# Reading a minibinder interface with actinodefensin-associated protein B

The target is actinodefensin-associated protein B from Actinomycetes, possibly a single domain of it: MTGGPVSRPAGSPLRLAPHVTYTSLPHGGGVLVNGVTLEVAECGEYHSRIIDRLLVRGMPDPQDIPAARAVCEELIHGGWLTVSLPDL

The starting design is a 94-residue minibinder: MRRRRRDSMFFRFNLRPFLIRLFDFAPYYEGDDGVLRAIEAIVRDYSKEEAEDLLVILRVLLDEADNAPPEERPEIRRQLEEAIEALERRIEAL

Co-folded model of the target and the binder:
Amino acid sequence: MTGGPVSRPAGSPLRLAPHVTYTSLPHGGGVLVNGVTLEVAECGEYHSRIIDRLLVRGMPDPQDIPAARAVCEELIHGGWLTVSLPDL
Amino acid sequence: MRRRRRDSMFFRFNLRPFLIRLFDFAPYYEGDDGVLRAIEAIVRDYSKEEAEDLLVILRVLLDEADNAPPEERPEIRRQLEEAIEALERRIEAL
Repeated sequence: MTGGPVSRPAGSPLRLAPHVTYTSLPHGGGVLVNGVTLEVAECGEYHSRIIDRLLVRGMPDPQDIPAARAVCEELIHGGWLTVSLPDL
Repeated sequence: MRRRRRDSMFFRFNLRPFLIRLFDFAPYYEGDDGVLRAIEAIVRDYSKEEAEDLLVILRVLLDEADNAPPEERPEIRRQLEEAIEALERRIEAL
């Protein structure tokens, strides 16, 4: 019943880009900080929760899938997240 | 025009202008406590919550300072530690 390995979804794992740190804020929300460019992206509590799920579990809660897709697109486009892609 | 609402997913800003104000405006305040006075001026109108959020961001920068070139690392770390201490003192007063 238990003791099996933690399953991860098939597909591309998300990772923070080099020199990018994600941190939750004490009063709700979170920030991504790039230590090289000094850029910050701050978001509210809802999107911070989604980011946390993506980084820790590799997938959002089911009810958050559309919002998580939008977050991923925004953060990948902005250079905050990377997707590990196999070479073809 | 209204494609992305201003309060949608992310508010973006750069910390370089903040650090410039913090470390290059210190001479505007006399004495060796320029960074302390600069922090107090910058956060004068912050709520306690805003100041506490800034404190977290400064601590992240301090951790990133460990990746700075070895010759710059002690000065960067010292400056951030002074800023953090001053901000902690200001937060206690709020």

The site centers on the target's strands, which carry Leu25, Val31, Val33, Leu38 and Val40. Beside them lie a loop bearing His27 and a helical patch that includes Ile51, Glu74 and Leu75. The binder pairs a short strand with the target segment from Leu38 to Glu42, rests the preceding loop against the helical patch, and lays its third helix across the strands.

All structures and binding changes here are computed, reflecting how a structure prediction model judges each variant's interface, and none is measured. Every replacement is in the binder, and each round is compared with the parent sequence, the best design up to that point.

## Round 1: N14D/E64K

Asn14, on the binder's strand, hydrogen-bonds to the backbone of target Thr37 and packs against Leu38 and Glu39. Glu64, in the third helix, hydrogen-bonds to target Thr21. Should N14D/E64K be considered a gain-of-binding variant?

Prediction: No, it loses binding, and the parent sequence stays. Both new side chains only graze the target, and both hydrogen bonds disappear. Aspartate lacks asparagine's donor group and brings negative charge near target Glu39, which may contribute.

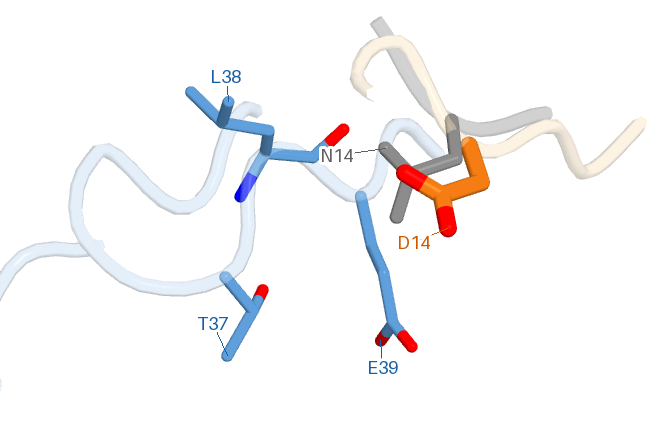
N14D beside target Thr37, Leu38 and Glu39, with the old side chain gray, the new one orange and target residues blue. These views use one predicted model apiece and draw its polar contacts as dashes; the text follows the consensus of the predictions, so the two can differ.

## Round 2: M9R/F10I

In the binder's loop, Met9 lies against target His47, Ala70, Val71 and Glu74, while Phe10 touches Ala41, Cys43, Ile51, Glu74 and Leu75. Is M9R/F10I a neutral change as far as binding goes?

Prediction: No, it is detrimental. Arg9 merely brushes target Gly44 and His47, and Ile10 reaches only Cys43, His47 and Leu75. Binder Asn14 also loses its bond to target Thr37. A charged side chain and a smaller one probably cover this largely hydrophobic patch less well.

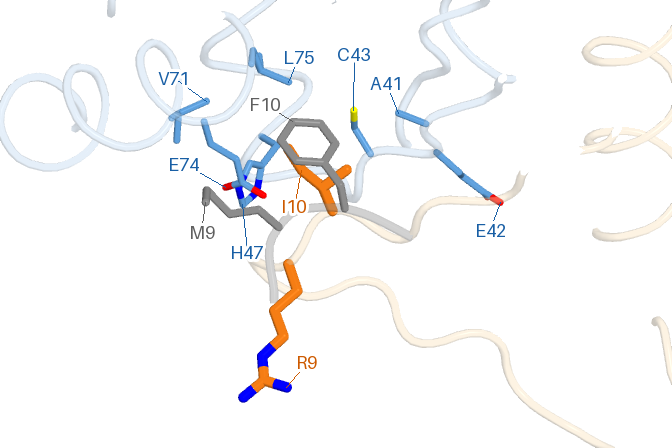
M9R and F10I near target Cys43, His47, Val71, Glu74 and Leu75.

## Round 3: R12G/R16L

The strand residue Arg12 packs against target Ala41 and forms a salt bridge with Glu74. Arg16, in the first helix, leans on target Leu38. If R12G/R16L went into the binder, would the complex be more or less stable?

Prediction: Less stable. Neither new residue keeps a steady contact, and the binder shifts, with Met9 and Phe10 giving up some packing. Glycine may loosen the strand, though either replacement could be responsible.

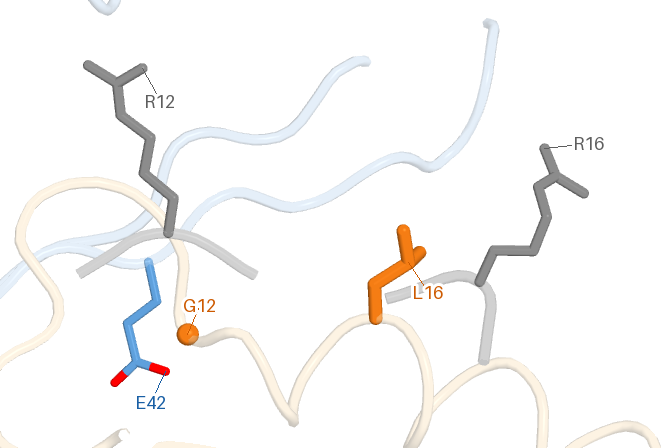
R12G and R16L with target Glu42, the old binder laid onto the new pose.

## Round 4: R12M/E49V

Arg12 contacts target Ala41 and Glu74, and Glu49, in the third helix, rests against target His27. Should R12M/E49V count as a gain-of-binding variant?

Prediction: No, it loses a great deal of binding. The model cannot place the binder reliably, so contacts offer no explanation. Both replacements exchange a charged side chain for a nonpolar one, but their effects cannot be separated.

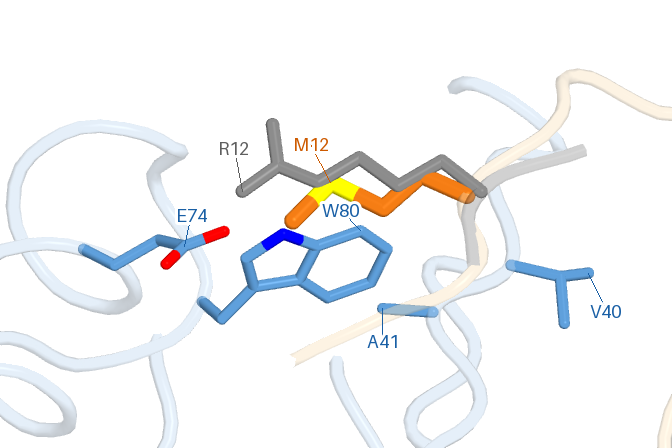
R12M with target Val40, Ala41, Glu74 and Trp80.

## Round 5: F11V/E64D

Phe11 pairs with target Glu42 through a backbone hydrogen bond, and Glu64 bonds to target Thr21. Is F11V/E64D neutral for binding?

Prediction: No, it is beneficial, and this variant becomes the parent sequence. Val11 and Asp64 keep the same bonds, so the contacts do not explain the gain. Valine's preference for strands and aspartate's shorter, less flexible side chain are possible reasons.

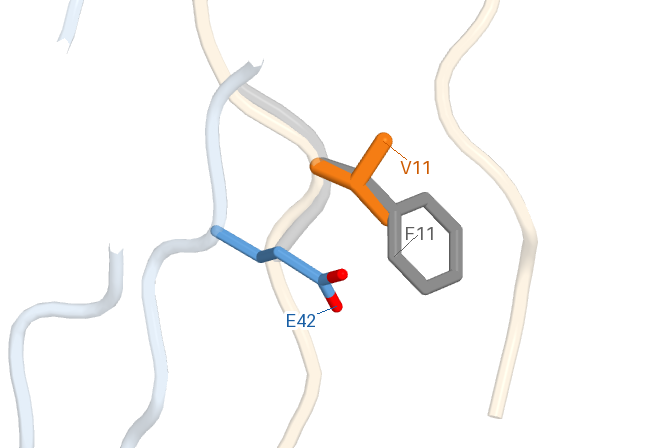
F11V beside target Glu42.

## Round 6: F13M/E52K

Phe13 both pairs with the backbone of target Val40 and packs against it. Glu52, in the third helix, touches and hydrogen-bonds to target His27. With F13M/E52K in the binder, would the complex be more or less stable?

Prediction: Much less stable. Met13 retains the Val40 contacts, while Lys52 touches His27 without bonding to it. The charge reversal may matter, as may the loss of a rigid aromatic ring at position 13.

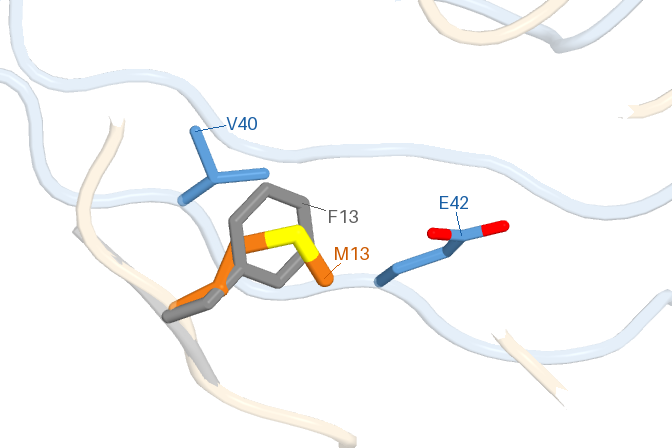
F13M with target Val40 and Glu42.

## Round 7: R4I/I57V

In the current parent sequence, Arg4 of the opening loop forms a salt bridge with target Glu42. Ile57, in the third helix, sits on target Val31 and Val40. Should R4I/I57V be considered a gain-of-binding variant?

Prediction: No, it loses binding. Ile4 has no lasting contact, and Val57 touches the same valines with one carbon fewer. The missing salt bridge, looser packing or both could account for the decline.

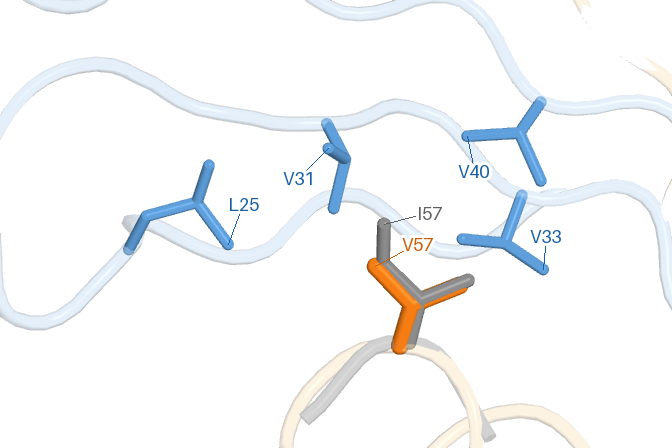
I57V among target Leu25, Val31, Val33 and Val40.

## Round 8: R12Y/L15A

Arg12 meets target Ala41 and Glu74. Leu15, in the first helix, makes a backbone hydrogen bond with target Leu38 and packs against Val40. Is R12Y/L15A a neutral change as far as binding goes?

Prediction: No, it is beneficial, and both replacements are carried forward. Tyr12 keeps the Ala41 contact, hydrogen-bonds to Glu74 and reaches target Trp80. Ala15 leaves Val40 but preserves the backbone bond. Elsewhere, binder Asp53 gains a bond to the backbone of target His27. The added aromatic packing plausibly helps, although it is not tested alone.

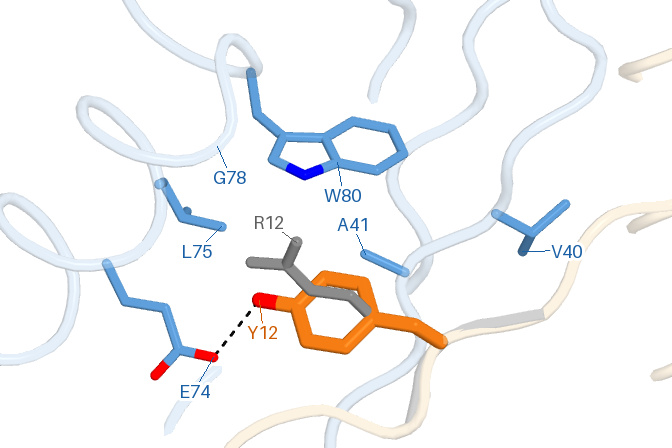
R12Y with target Ala41, Glu74, Leu75 and Trp80.

## Round 9: F13W/L61H

Phe13 pairs with and packs against target Val40, while Leu61, in the third helix, covers target Val33 and Leu38. If F13W/L61H went into the binder, would the complex be more or less stable?

Prediction: Much less stable. The binder moves, Trp13 only skims target Thr37, Leu38 and Glu39, and His61 makes no consistent contact. Polar histidine probably suits the Val33 and Leu38 surface poorly, though this pair alone cannot assign the cause.

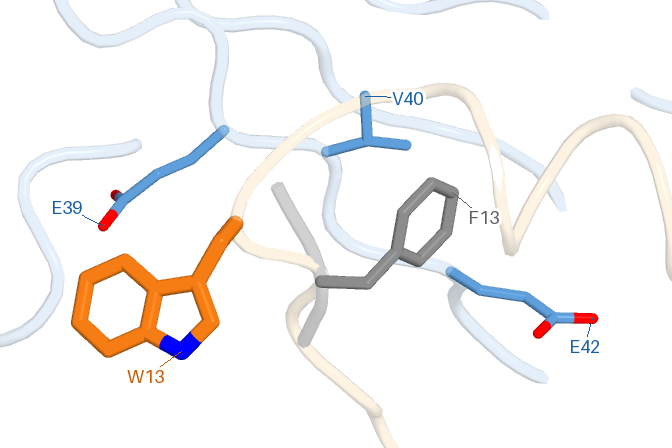
F13W near target Glu39, Val40 and Glu42.

## Round 10: P27G/L61G

The binder's Pro27, in its first helix, has no steady target contact. Leu61 packs against target Val33 and Leu38. Should P27G/L61G be considered a gain-of-binding variant?

Prediction: No, binding falls sharply, and no dependable pose emerges. Glycine removes the hydrophobic side chain at position 61 and tends to destabilize helices, so both the interface and the fold may suffer.

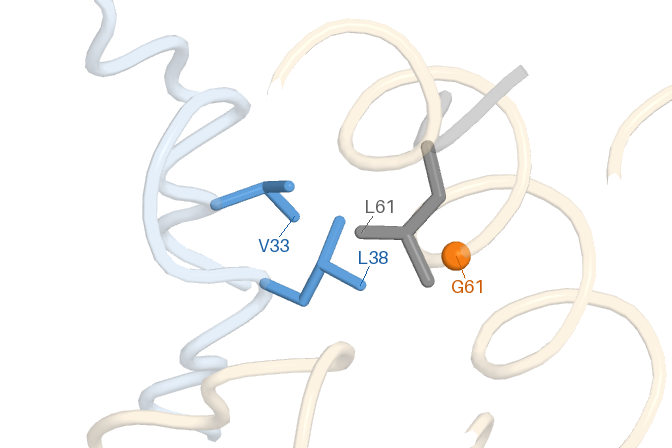
L61G with target Val33 and Leu38, the variant laid onto the earlier design's pose.

## Round 11: R3K/V56Y

Arg3, in the opening loop, makes no regular contact with the target. Val56, in the third helix, touches target Leu25 and Pro26. Is R3K/V56Y neutral for binding?

Prediction: Yes, about neutral, and the parent sequence is retained. Lys3 likewise makes no regular contact, and Tyr56 packs against Pro26 alone. Position 56 may lie near enough to the interface's edge to accommodate a large ring.

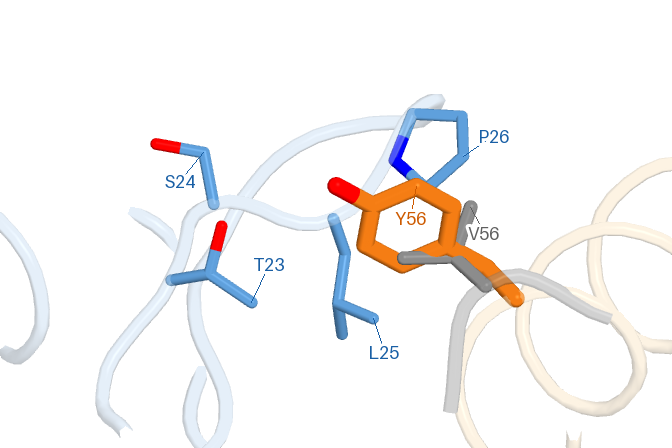
V56Y beside target Thr23, Ser24, Leu25 and Pro26.

## Round 12: F13W/D53H

Phe13 lies against target Val40. Asp53, in the third helix, packs against target Leu25 and His27 and bonds to the His27 backbone, but sits close to the like charge of Glu42. With F13W/D53H, would the complex be more or less stable?

Prediction: More stable, making this the new parent sequence. Trp13 keeps the Val40 contacts and hydrogen-bonds to Glu42. His53 keeps aspartate's packing and backbone bond, adds target Pro26 and removes the negative charge. Both changes plausibly suit the acidic Glu42. Since tryptophan fits here, His61 becomes the likelier cause of the loss in round 9.

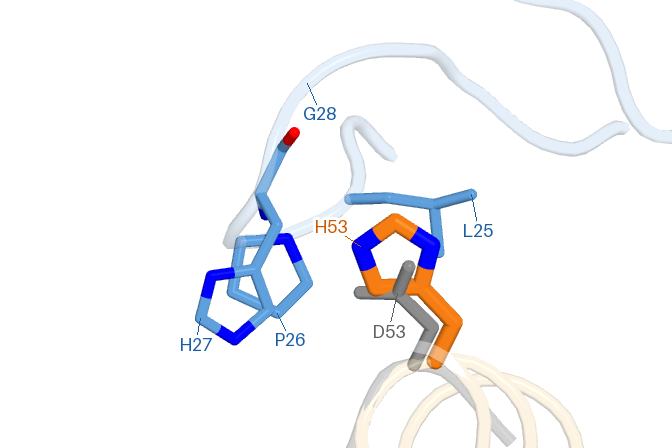
D53H with target Leu25, Pro26, His27 and Gly28.

## Round 13: R16E/I57L

Arg16 rests on target Leu38, and Ile57 now contacts target Val31, Val40 and Glu42. Should R16E/I57L count as a gain-of-binding variant?

Prediction: No, it loses binding heavily. Glu16 still touches Leu38, but Leu57 scarcely reaches target Val33 and Val40. The binder shifts, and His53 loses its hold on target His27. Leucine's different branching may fit poorly, and the charge reversal at position 16 may also contribute.

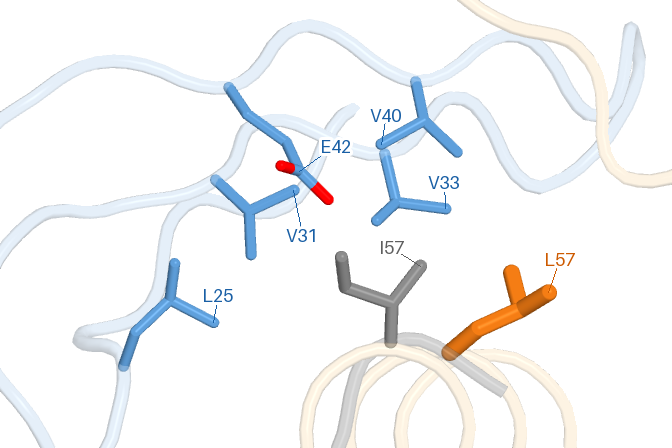
I57L among target Leu25, Val31, Val33, Val40 and Glu42.

## Round 14: R2F/E52L

In this parent sequence, the loop residue Arg2 forms a salt bridge with target Glu42, and Glu52 hydrogen-bonds to target His27. Is R2F/E52L a neutral change as far as binding goes?

Prediction: No, it is detrimental. Phe2 has no steady partner, and Leu52 only brushes His27. Neither nonpolar side chain can reproduce the polar interaction it replaces, which probably explains the decline.

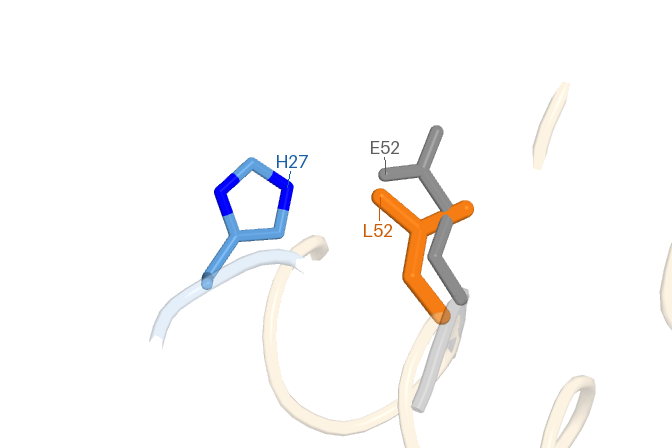
E52L beside target His27.

## Round 15: V11H/R16Y

Val11 pairs with the backbone of target Glu42, and Arg16 packs against target Leu38. If V11H/R16Y went into the binder, would the complex be more or less stable?

Prediction: Much less stable. His11 and Tyr16 keep those contacts, yet the binder repositions. Arg2 loses its salt bridge, and Asn14 no longer packs against target Leu38 and Glu39. The new residues' own contacts do not explain the movement.

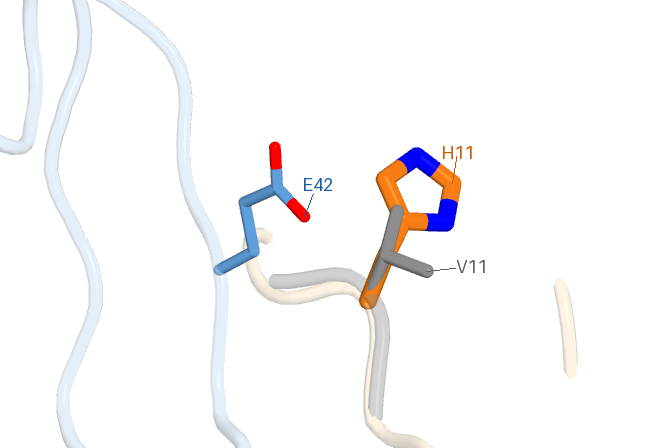
V11H beside target Glu42.

## Round 16: W13F/L61A

Trp13 contacts target Val40 and hydrogen-bonds to Glu42, while Leu61 covers target Val33 and Leu38. Should W13F/L61A be considered a gain-of-binding variant?

Prediction: No, it suffers a large loss of binding. Phe13 keeps the Val40 contacts but cannot make the Glu42 bond, and Ala61 hardly reaches Val33. New bonds from binder Arg16 and His53 do not compensate. Because earlier parent sequences accommodate Phe13, the lost leucine packing is the stronger suspect.

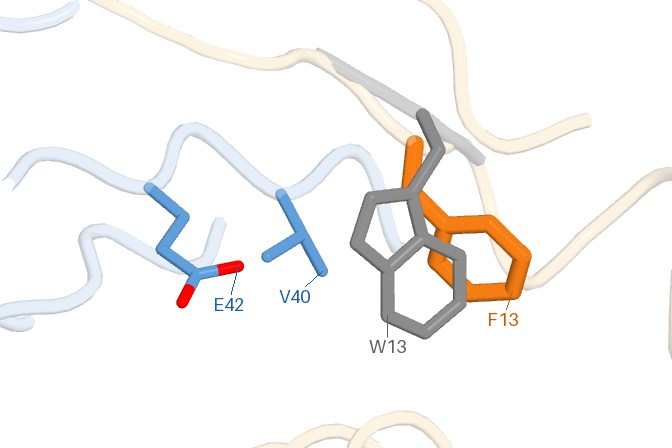
W13F with target Val40 and Glu42.

## Round 17: A15S/I57R

Ala15 makes a backbone hydrogen bond with target Leu38. Ile57 packs against target Val31, Val40 and Glu42. Is A15S/I57R neutral for binding?

Prediction: No, it is strongly detrimental, and the model finds no trustworthy arrangement for the complex. Despite the nearby Glu42, a long, charged arginine is probably hard to fit against the valines. A contribution from Ser15 cannot be excluded.

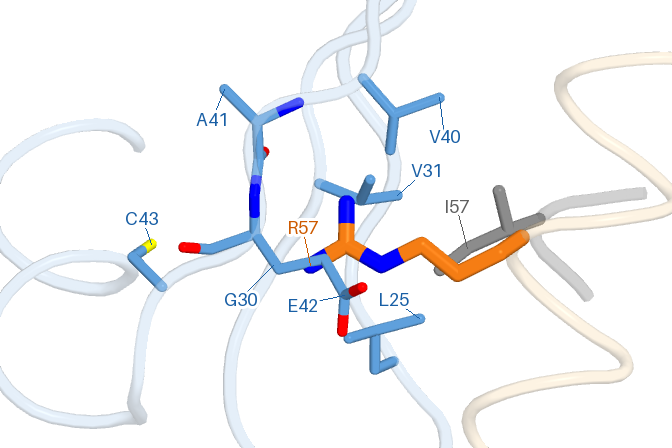
I57R with target Leu25, Val31, Val40 and Glu42, the variant laid onto the earlier design's pose.

## Round 18: Y12Q/D64N

Tyr12 packs against target Ala41 and Trp80 and bonds to Glu74, while Asp64 bonds to target Thr21. With Y12Q/D64N, would the complex be more or less stable?

Prediction: About equally stable, so the parent sequence stands. Gln12 keeps only the Ala41 contact, and Asn64 lightly touches target His19, Thr21 and Gly35. Binder Leu61 gains packing against target Val40. The lost hydrogen bonds and Trp80 contact appear dispensable in this background.

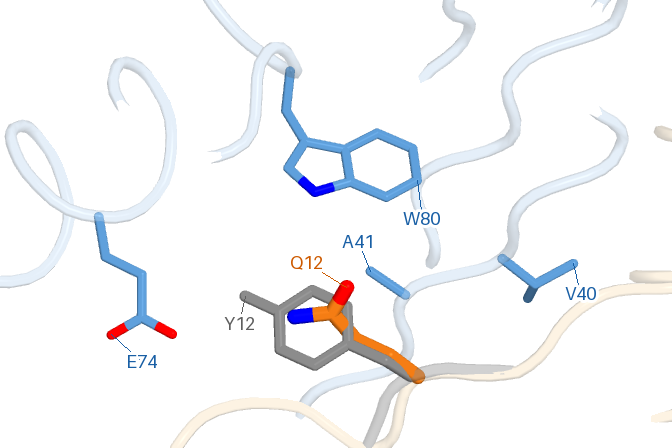
Y12Q with target Val40, Ala41, Glu74 and Trp80.

## The best design

The best design comes from round 12 and carries F11V/R12Y/F13W/L15A/D53H/E64D. Its interface is modelled with confidence, and its predicted binding is far better than that of the starting design.

Its sequence is: MRRRRRDSMFVYWNARPFLIRLFDFAPYYEGDDGVLRAIEAIVRDYSKEEAEHLLVILRVLLDDADNAPPEERPEIRRQLEEAIEALERRIEAL

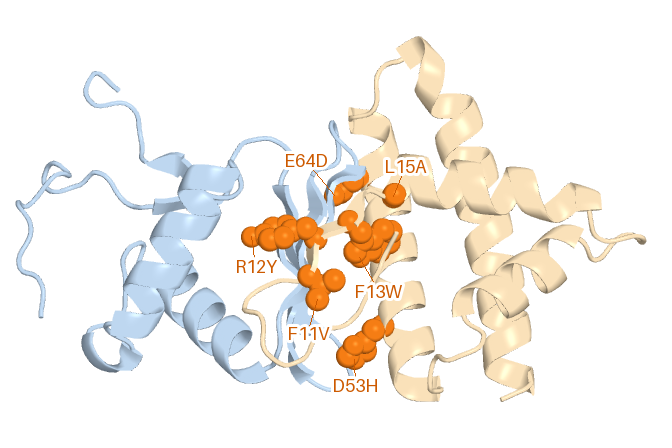
The whole final complex, with the target pale blue, the binder pale orange and side chains that differ from the start shown as orange spheres.

## What this target wants from a binder

Every round changes two residues, so preferences at single positions remain inferences. The predictions favor a binder whose residues 11, 13 and 15 pair by their backbones with target Glu42, Val40 and Leu38. Valine suits position 11, tryptophan at 13 adds a bond to Glu42, and alanine suffices at 15. Position 12 accepts tyrosine or glutamine against target Ala41.

They also favor well-fitted hydrophobic side chains: Met9 and Phe10 on the target's helical patch, Ile57 on its Val31 and Val40, and Leu61 on its Val33 and Leu38. Every variant that alters one of these fares worse, even with valine or leucine at 57.

Around this core, the predictions favor Asn14 bonding to target Thr37, Arg16 beside target Leu38, Glu52 and His53 engaging target His27, and a loop arginine near target Glu42. Positions 3 and 56 appear more forgiving, and 64 accepts aspartate or asparagine. The changes to avoid are smaller or polar residues in the hydrophobic core, glycine in the contacting strand or helix, and probably negative charge beside target Glu39 or Glu42.